# Minibinder substitutions against a phenylalanine–tRNA ligase FDX-ACB domain

The target is the FDX-ACB domain of the phenylalanine–tRNA ligase beta subunit from Staphylococcus saprophyticus subsp. saprophyticus.

Target sequence: PRFPGVSRDIALVVNRATPSAKLVNIIHEHGGNILQEAEVFDVYEGEHMAEDEKSIAIRLAYLDTEQTLTDDKVNAVHEAILEALKSEGATIR

Starting binder: SKERMKSVKEFKKAFEDYLNGKLSYDEMKKLAEELHDRMYEEVKKYGVVPLKSRLKFYVLRLSYDPKEALEKNPEFAEEVFKVIEELEAQQ

Here is the predicted structure of the unmutated complex.
């Protein structure tokens, strides 16, 4: 790409029944035009998690094809995504 | 900033001690929990911390189960130290 992208990793604690696709859809719904990808790269359901919970790690890739991303723009979109995930019952870690 | 690197340096030392047997499973887990909480608050306070958020993920994974984290990913330690090296190089 002509401009550098920025990535952020987040971890979510959700009910084990929650599909990862639902979380990815929420992320895309709130990612605007700079969110290029949301990739689930880890799912932890080990014995030291609560029996009804799992931890999902997602990498968010931000890129603006027209200009260099500012920290302010990335932060604003990122916070909107986190708020949307929280309102759907995820705990952000 | 030097303040933001404090938690990275504390984690590096603790993780090295754990790998060398100088820190117990319970001590590593508890310290990882405390450091993750601090790193989480730093991200909230200062906004975006790109490479540190990746380190925070590894710290979180250790806070769940340090032994399982290393067993399930034989490259875990190598990956952690690579991220730390990149963070240190940016200073």
């Amino acid at each position: 790409p002509r401009f550098p992208g920025v990535s952020r990793d987040i971890a979510l604690v959700v009910n084990r029944a929650t599909p990862s696709a639902k979380l990815v859809n929420i992320i895309h719904e709130h990612g605007g035009n700079i969110l290029q990808e949301a990739e689930v790269f880890d799912v932890y359901e080990g014995e030291h998690m609560a029996e009804d919970e799992k931890s999902i790690a997602i990498r968010l890739a931000y890129l603006d094809t027209e200009q260099t991303l500012t920290d302010d723009k990335v932060n604003a979109v990122h916070e909107a995504i986190l708020e949307a995930l929280k309102s759907e019952g995820a705990t952000i870690r | 900033s030097k303040e933001r690197m404090k938690s990275v340096k504390e984690f590096k030392k603790a993780f090295e001690d754990y790998l060398n047997g100088k820190l117990s499973y319970d001590e590593m887990k508890k310290l990882a929990e405390e450091l993750h909480d601090r790193m989480y608050e730093e991200v909230k306070k200062y906004g975006v911390v790109p490479l540190k958020s990746r380190l925070k993920f590894y710290v979180l994974r250790l806070s769940y189960d340090p032994k399982e984290a290393l067993e399930k990913n034989p490259e875990f330690a190598e990956e952690v130290f690579k991220v730390i090296e990149e963070l240190e190089a940016q200073q």

All structures and effects on binding here are computed, and none has been measured in an experiment.

## Round 1: Phe57Tyr

The predicted effect of Phe57Tyr on affinity is beneficial. On binder helix 3, either ring rests against target Phe41, Asp42 and Ala57, but tyrosine also hydrogen-bonds to Asp42. The gain probably comes from adding a polar partner while keeping the aromatic fit. This variant becomes the baseline, the best design so far.

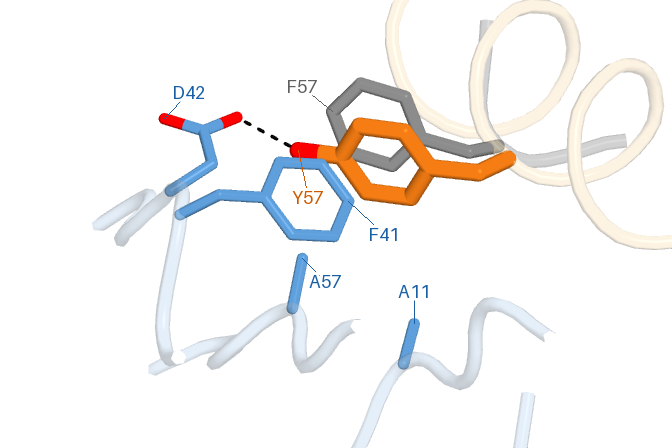
Phe57Tyr, with the old side chain in gray, the new one in orange, and target Ala11, Phe41, Asp42 and Ala57 in blue. Throughout, dashed lines are the polar contacts of just the one model drawn; some don't hold up in repeat predictions, and the text doesn't count them.

## Round 2: Val48His

The takeaway for Val48His is that predicted binding holds steady. In this binder loop, valine touches target Arg8 and makes a backbone hydrogen bond to it. Histidine also bonds to Arg8 and reaches target His78, but binder Tyr25 and Lys29 lose contacts with the target's own His48, possibly cancelling any benefit. The baseline keeps valine.

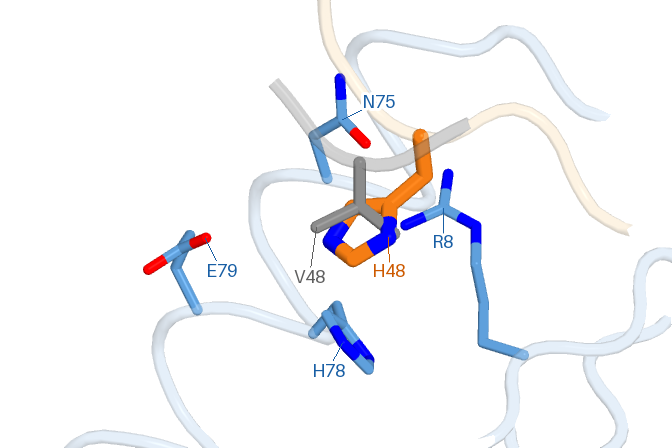
Binder Val48His near target Arg8, Asn75, His78 and Glu79.

## Round 3: Tyr64Leu

If Tyr64Leu is applied, binding is expected to go down. The helix 3 tyrosine lies against target Tyr44, Met49 and Ser55 and hydrogen-bonds to Ser55. Leucine, shorter and lacking a hydroxyl, keeps only Tyr44 and Met49. The missing bond is a plausible cause, and the baseline is unchanged.

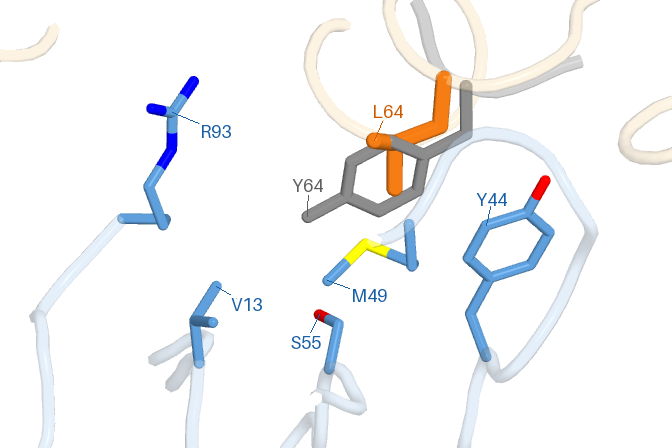
Tyr64Leu with target Tyr44, Met49 and Ser55.

## Round 4: Val48Tyr, Ser53His, Arg54Lys and Asp65His

In the variant with Val48Tyr, Ser53His, Arg54Lys and Asp65His, the modelled interaction is greatly weakened. In the baseline, binder Val48 meets target Arg8, Ser53 and Arg54 engage target Asp9, and Asp65 touches target His48. The variant cannot be placed reliably on the target, so its contacts are unknown and no single substitution takes the blame. All four are dropped.

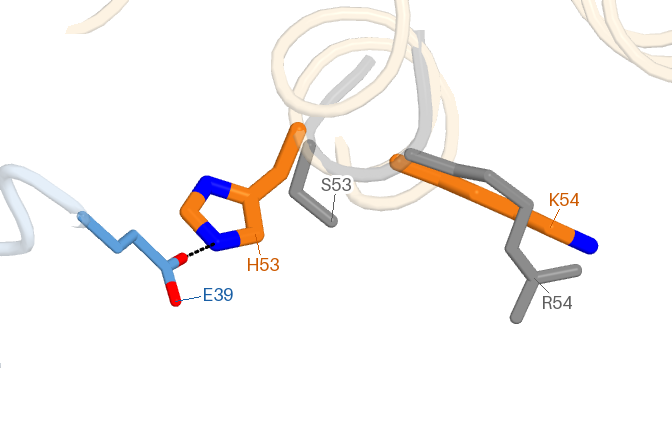
Arg54Lys and Ser53His with target Glu39, the old binder overlaid on the new pose.

## Round 5: Lys29Arg, Val48His, Pro50Glu and Tyr64Leu

The variant combining Lys29Arg, Val48His, Pro50Glu and Tyr64Leu is predicted to be a far stronger binder than the baseline. Binder Glu50 hydrogen-bonds to target Ser7, where proline had leaned on target Arg8. Arg29 keeps lysine's contact with target His48, binder His48 adds target His78, and Leu64 retains only target Tyr44. Binder Asp65 also gains a hydrogen bond to Tyr44.

Alone, Val48His is neutral and Tyr64Leu harmful, which suggests that the other two substitutions, or the combination itself, supply the gain. All four enter the baseline.

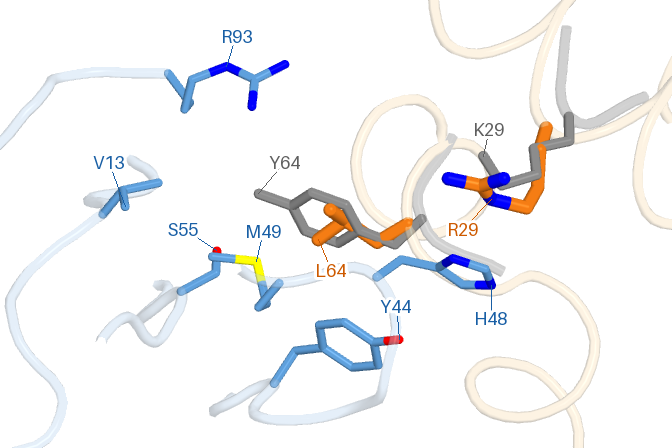
Tyr64Leu and Lys29Arg with target Tyr44, His48, Met49 and Ser55.

## Round 6: Arg54Lys

The computed verdict on Arg54Lys is neutral for binding. Arginine hydrogen-bonds to target Ser7 and forms a salt bridge with Asp9, whereas lysine hardly reaches either. Arginine also sits near the positive target Arg59, so reduced repulsion may offset the lost bonds. Arg54 stays.

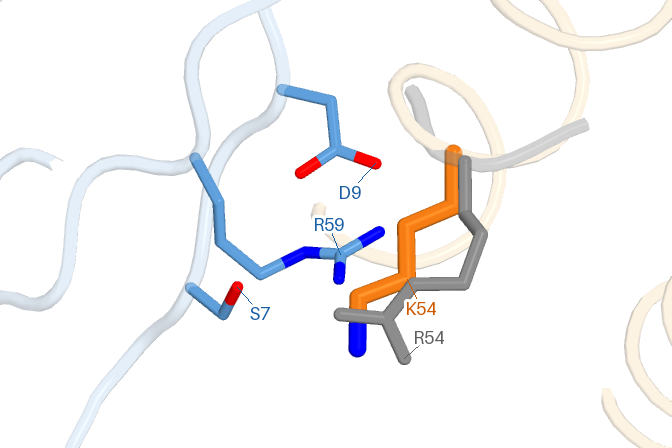
Arg54Lys beside target Ser7, Asp9 and Arg59.

## Round 7: Leu19Val, Ser53Ala, Lys56Tyr and Leu64Tyr

The predicted effect of Leu19Val, Ser53Ala, Lys56Tyr and Leu64Tyr on affinity is strongly detrimental. Beforehand, binder Ser53 and Lys56 hydrogen-bond to the target backbone at Asp9 and Arg93, Leu64 touches target Tyr44, and Leu19 has no consistent contact. No trustworthy pose emerges afterward, leaving the cause unresolved. The set is discarded.

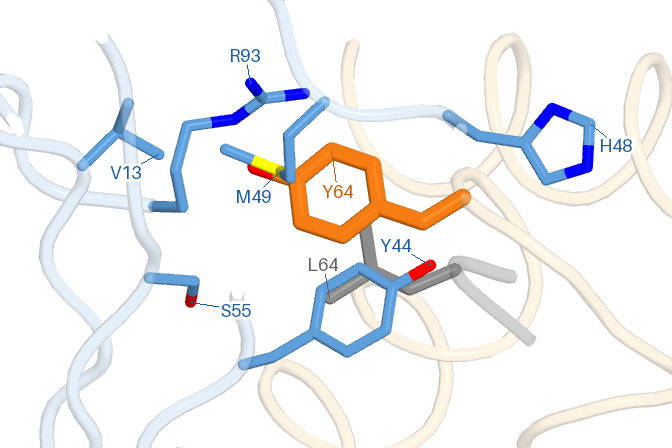
Leu64Tyr with target Tyr44, His48, Met49 and Ser55.

## Round 8: His48Gly, Tyr57Phe, Leu64Tyr and Gln90Glu

For His48Gly, Tyr57Phe, Leu64Tyr and Gln90Glu together, the takeaway is that computed binding holds steady. Gly48 gives up packing against target Arg8 and His78, and Phe57 loses the bond to target Asp42. Tyr64 recovers target Met49 and Ser55, including the Ser55 hydrogen bond, while binder position 90 stays out of contact. Gains and losses may balance, and the baseline stands.

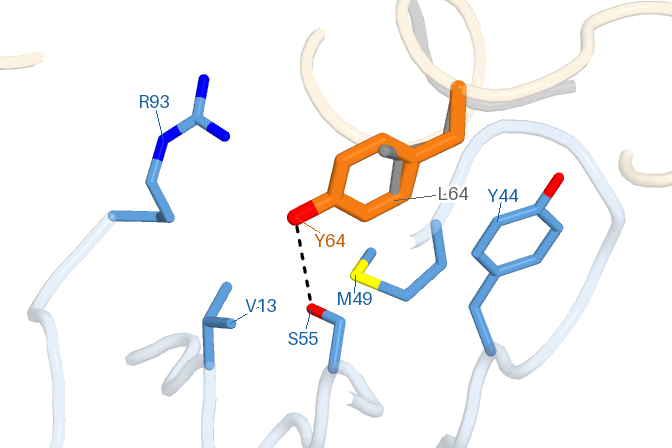
Leu64Tyr among target Val13, Tyr44, Met49, Ser55 and Arg93.

## Round 9: Tyr40Lys

With Tyr40Lys applied, binding is expected to go up slightly. The helix 2 tyrosine lies against target Ile92 and Arg93 and bonds to the Ile92 backbone, while lysine only grazes Arg93. That local loss does not explain an improvement. Shifts elsewhere might, since binder His48 gains a hydrogen bond to target Arg8 and Tyr57 reaches target Ala11, although other contacts disappear. Lys40 is carried forward.

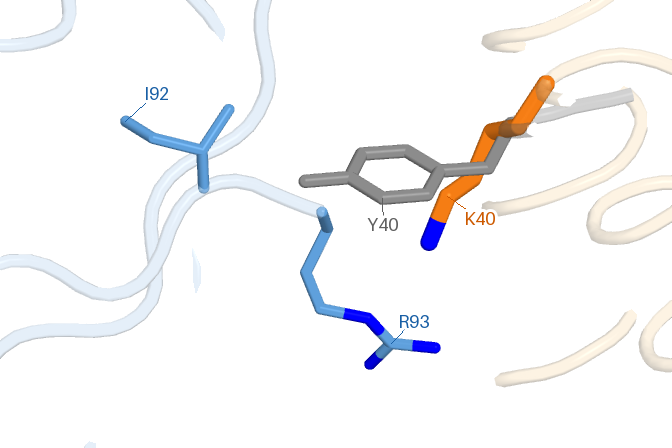
Tyr40Lys next to target Ile92 and Arg93.

## Round 10: Leu60Asp

In the Leu60Asp variant, the modelled strength of the interaction is preserved. Both side chains touch target Arg93 from helix 3, and aspartate adds a salt bridge. The cost of stripping water from a carboxylate may consume what the ion pair provides. The baseline keeps Leu60.

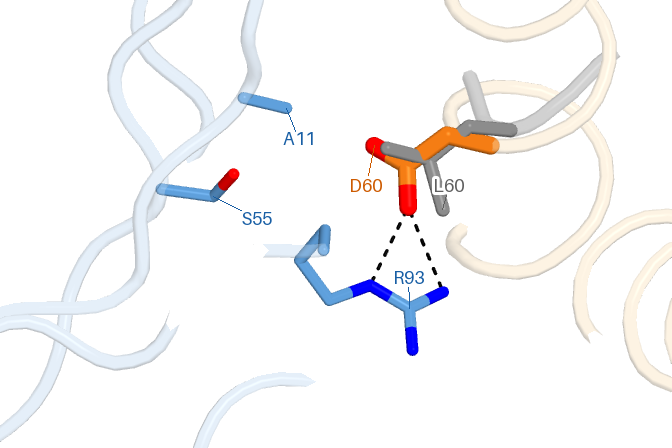
Leu60Asp with target Ala11, Ser55 and Arg93.

## Round 11: Ser53Asn

The Ser53Asn variant is predicted to bind slightly more strongly than the baseline. Serine hydrogen-bonds to the backbone of target Asp9, while asparagine only brushes Arg8 and Asp9. Binder Glu50 picks up a bond to the target Ser7 backbone, so the small benefit could be indirect. Asn53 joins the baseline.

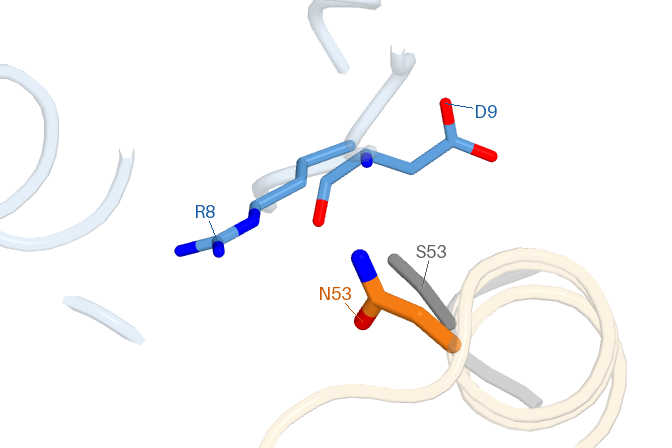
Ser53Asn beside target Arg8 and Asp9.

## Round 12: Tyr25Ser, Glu50Pro, Tyr57Phe and Leu64Tyr

The computed verdict on Tyr25Ser, Glu50Pro, Tyr57Phe and Leu64Tyr is probably destabilizing for binding. Ser25 loses tyrosine's hold on target His48, Pro50 lets go of target Val6 and Ser7, and Phe57 lacks the bond to target Asp42. Tyr64 adds hydrogen bonds to target Ser55 and Arg93, apparently too little to compensate. The individual effects cannot be separated, and none of the four is kept.

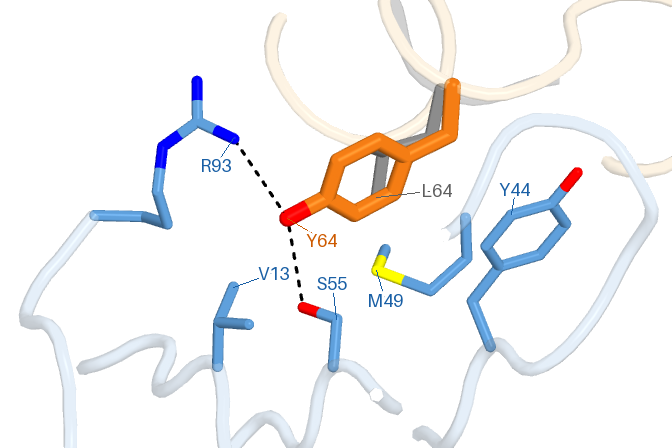
Leu64Tyr near target Tyr44, Met49, Ser55 and Arg93.

## Round 13: Glu50Pro

No effect on affinity is expected from Glu50Pro. Glutamate contacts target Val6 and hydrogen-bonds to Ser7, which proline scarcely touches. Binder Arg54 regains its salt bridge with target Asp9, perhaps making up the difference. Glu50 remains, though its bonds look dispensable in this background.

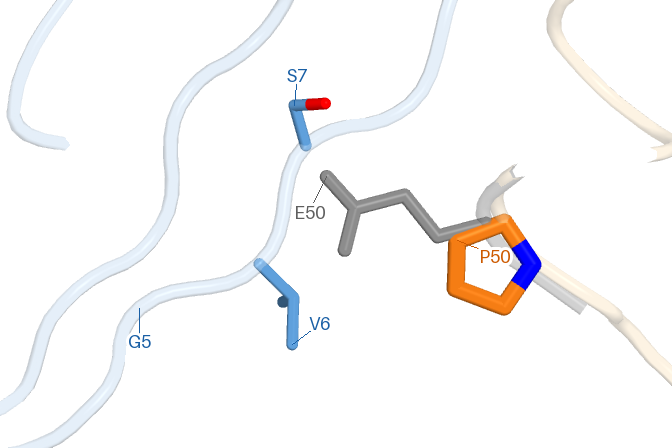
Glu50Pro along target Gly5, Val6 and Ser7.

## Round 14: Asn53Tyr

The takeaway for Asn53Tyr is that predicted binding stays level. Where asparagine makes only glancing contact, tyrosine lies against target Arg8 and hydrogen-bonds to it. Binder His48 loses its own bond to Arg8, so one partner may simply replace another. Asn53 is retained.

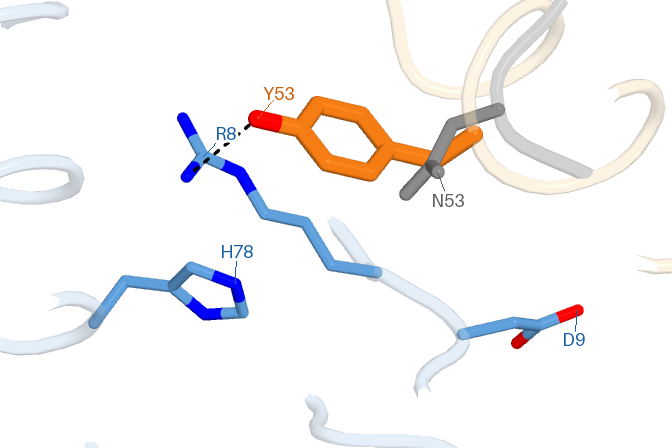
Asn53Tyr with target Arg8, Asp9 and His78.

## Round 15: Tyr25Asp

If the binder takes Tyr25Asp, binding is predicted to go down. The helix 2 tyrosine both rests against target His48 and hydrogen-bonds to it, while aspartate makes no lasting target contact. The shorter side chain probably cannot reach this target loop, and its charge may be a poor match for the loop's Glu47. Tyr25 stays.

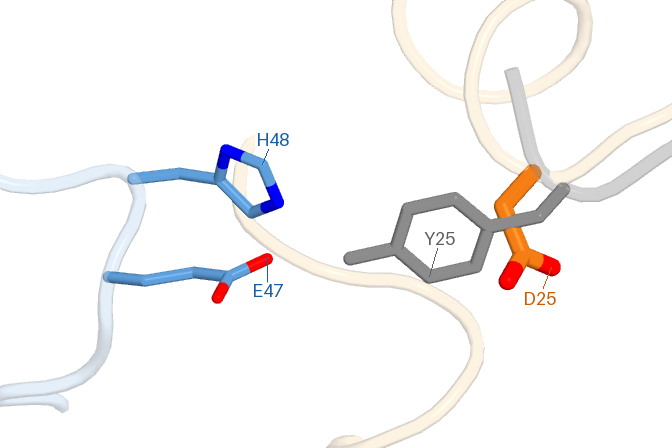
Tyr25Asp near target Glu47 and His48.

## Round 16: Glu68Asp

In the Glu68Asp variant, computed binding is preserved. Both acidic side chains touch target Tyr44 from binder helix 4, so this contact seems to tolerate losing one methylene group. The baseline keeps Glu68.

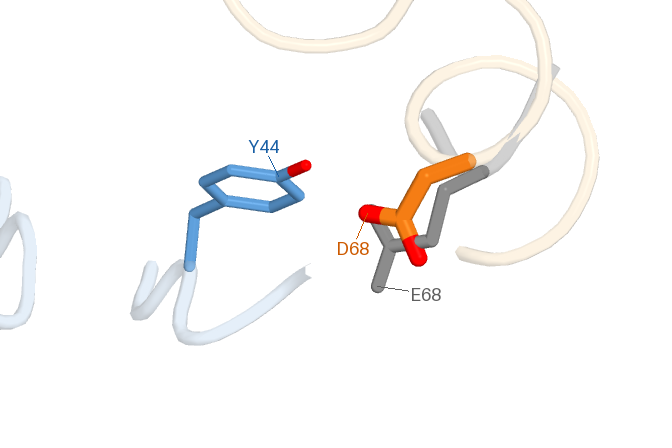
Glu68Asp beside target Tyr44.

## Round 17: Asp65Lys

The Asp65Lys variant is predicted to be a far weaker binder than the baseline. This loop aspartate hydrogen-bonds to target Tyr44 and sits against both Tyr44 and His48. Lysine keeps only the Tyr44 packing, and binder Tyr25 also loses its bond to target His48. Replacing a short hydrogen-bond acceptor with a long, positive donor likely disturbs this whole patch. Asp65 is kept.

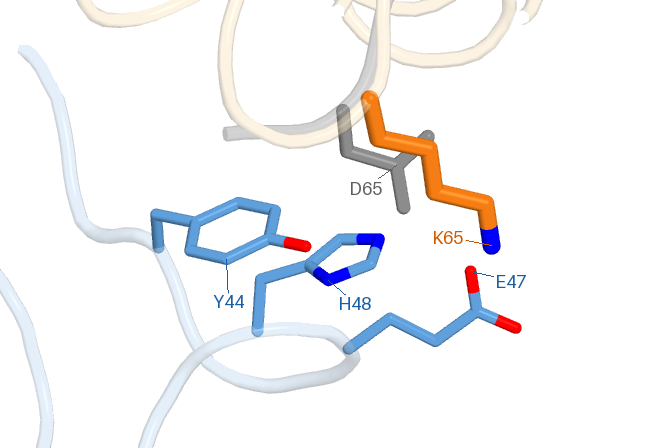
Asp65Lys with target Tyr44, Glu47 and His48.

## Round 18: Leu64Phe

The modelled verdict on Leu64Phe is neutral for binding. Leucine touches only target Tyr44, whereas phenylalanine also reaches Met49 and Ser55 but forms no hydrogen bond. This fits the idea that tyrosine's advantage in round 3 comes from its hydroxyl, although the backgrounds differ. Leu64 remains.

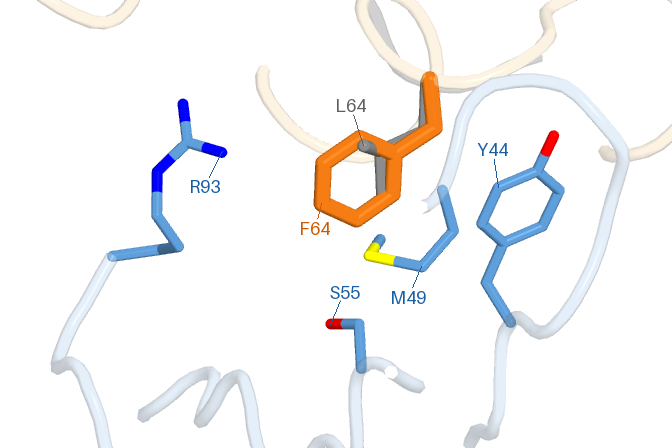
Leu64Phe with target Tyr44, Met49, Ser55 and Arg93.

## What this target wants from a binder

The best design is the round 11 baseline, which is predicted to bind far better than the start. It carries Lys29Arg, Tyr40Lys, Val48His, Pro50Glu, Ser53Asn, Phe57Tyr and Tyr64Leu.

Final binder: SKERMKSVKEFKKAFEDYLNGKLSYDEMRKLAEELHDRMKEEVKKYGHVELKNRLKYYVLRLSLDPKEALEKNPEFAEEVFKVIEELEAQQ

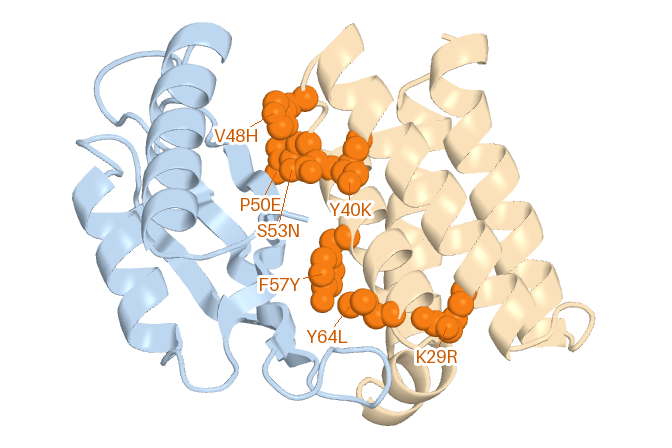
The final complex, with the target in pale blue, the binder in pale orange and side chains that differ from the start as orange spheres.

The predictions favor side chains that combine packing with a hydrogen bond along the target stretch from Phe41 to His48. On the binder, that means tyrosine at 57 for target Asp42, aspartate at 65 for target Tyr44, and tyrosine at 25 for target His48. Binder Arg61 and Lys72 add salt bridges to Asp42, though neither position is varied. At binder position 64, tyrosine beats leucine in the one isolated comparison, yet the best design manages with leucine.

Around target Ser7 to Asp9 and Arg93, the predictions are more permissive. Single substitutions at binder positions 40, 48, 50, 53, 54 and 60 change little, with slight preferences for Lys40 and Asn53. Binder Arg29, His48, Glu50 and Leu64 are favored only as a group.

The predictions argue against lysine at binder position 65 and aspartate at 25. They also call for caution when changing several polar contacts among binder positions 53, 54 and 56 at once, since both combinations that do so lose a reliable pose.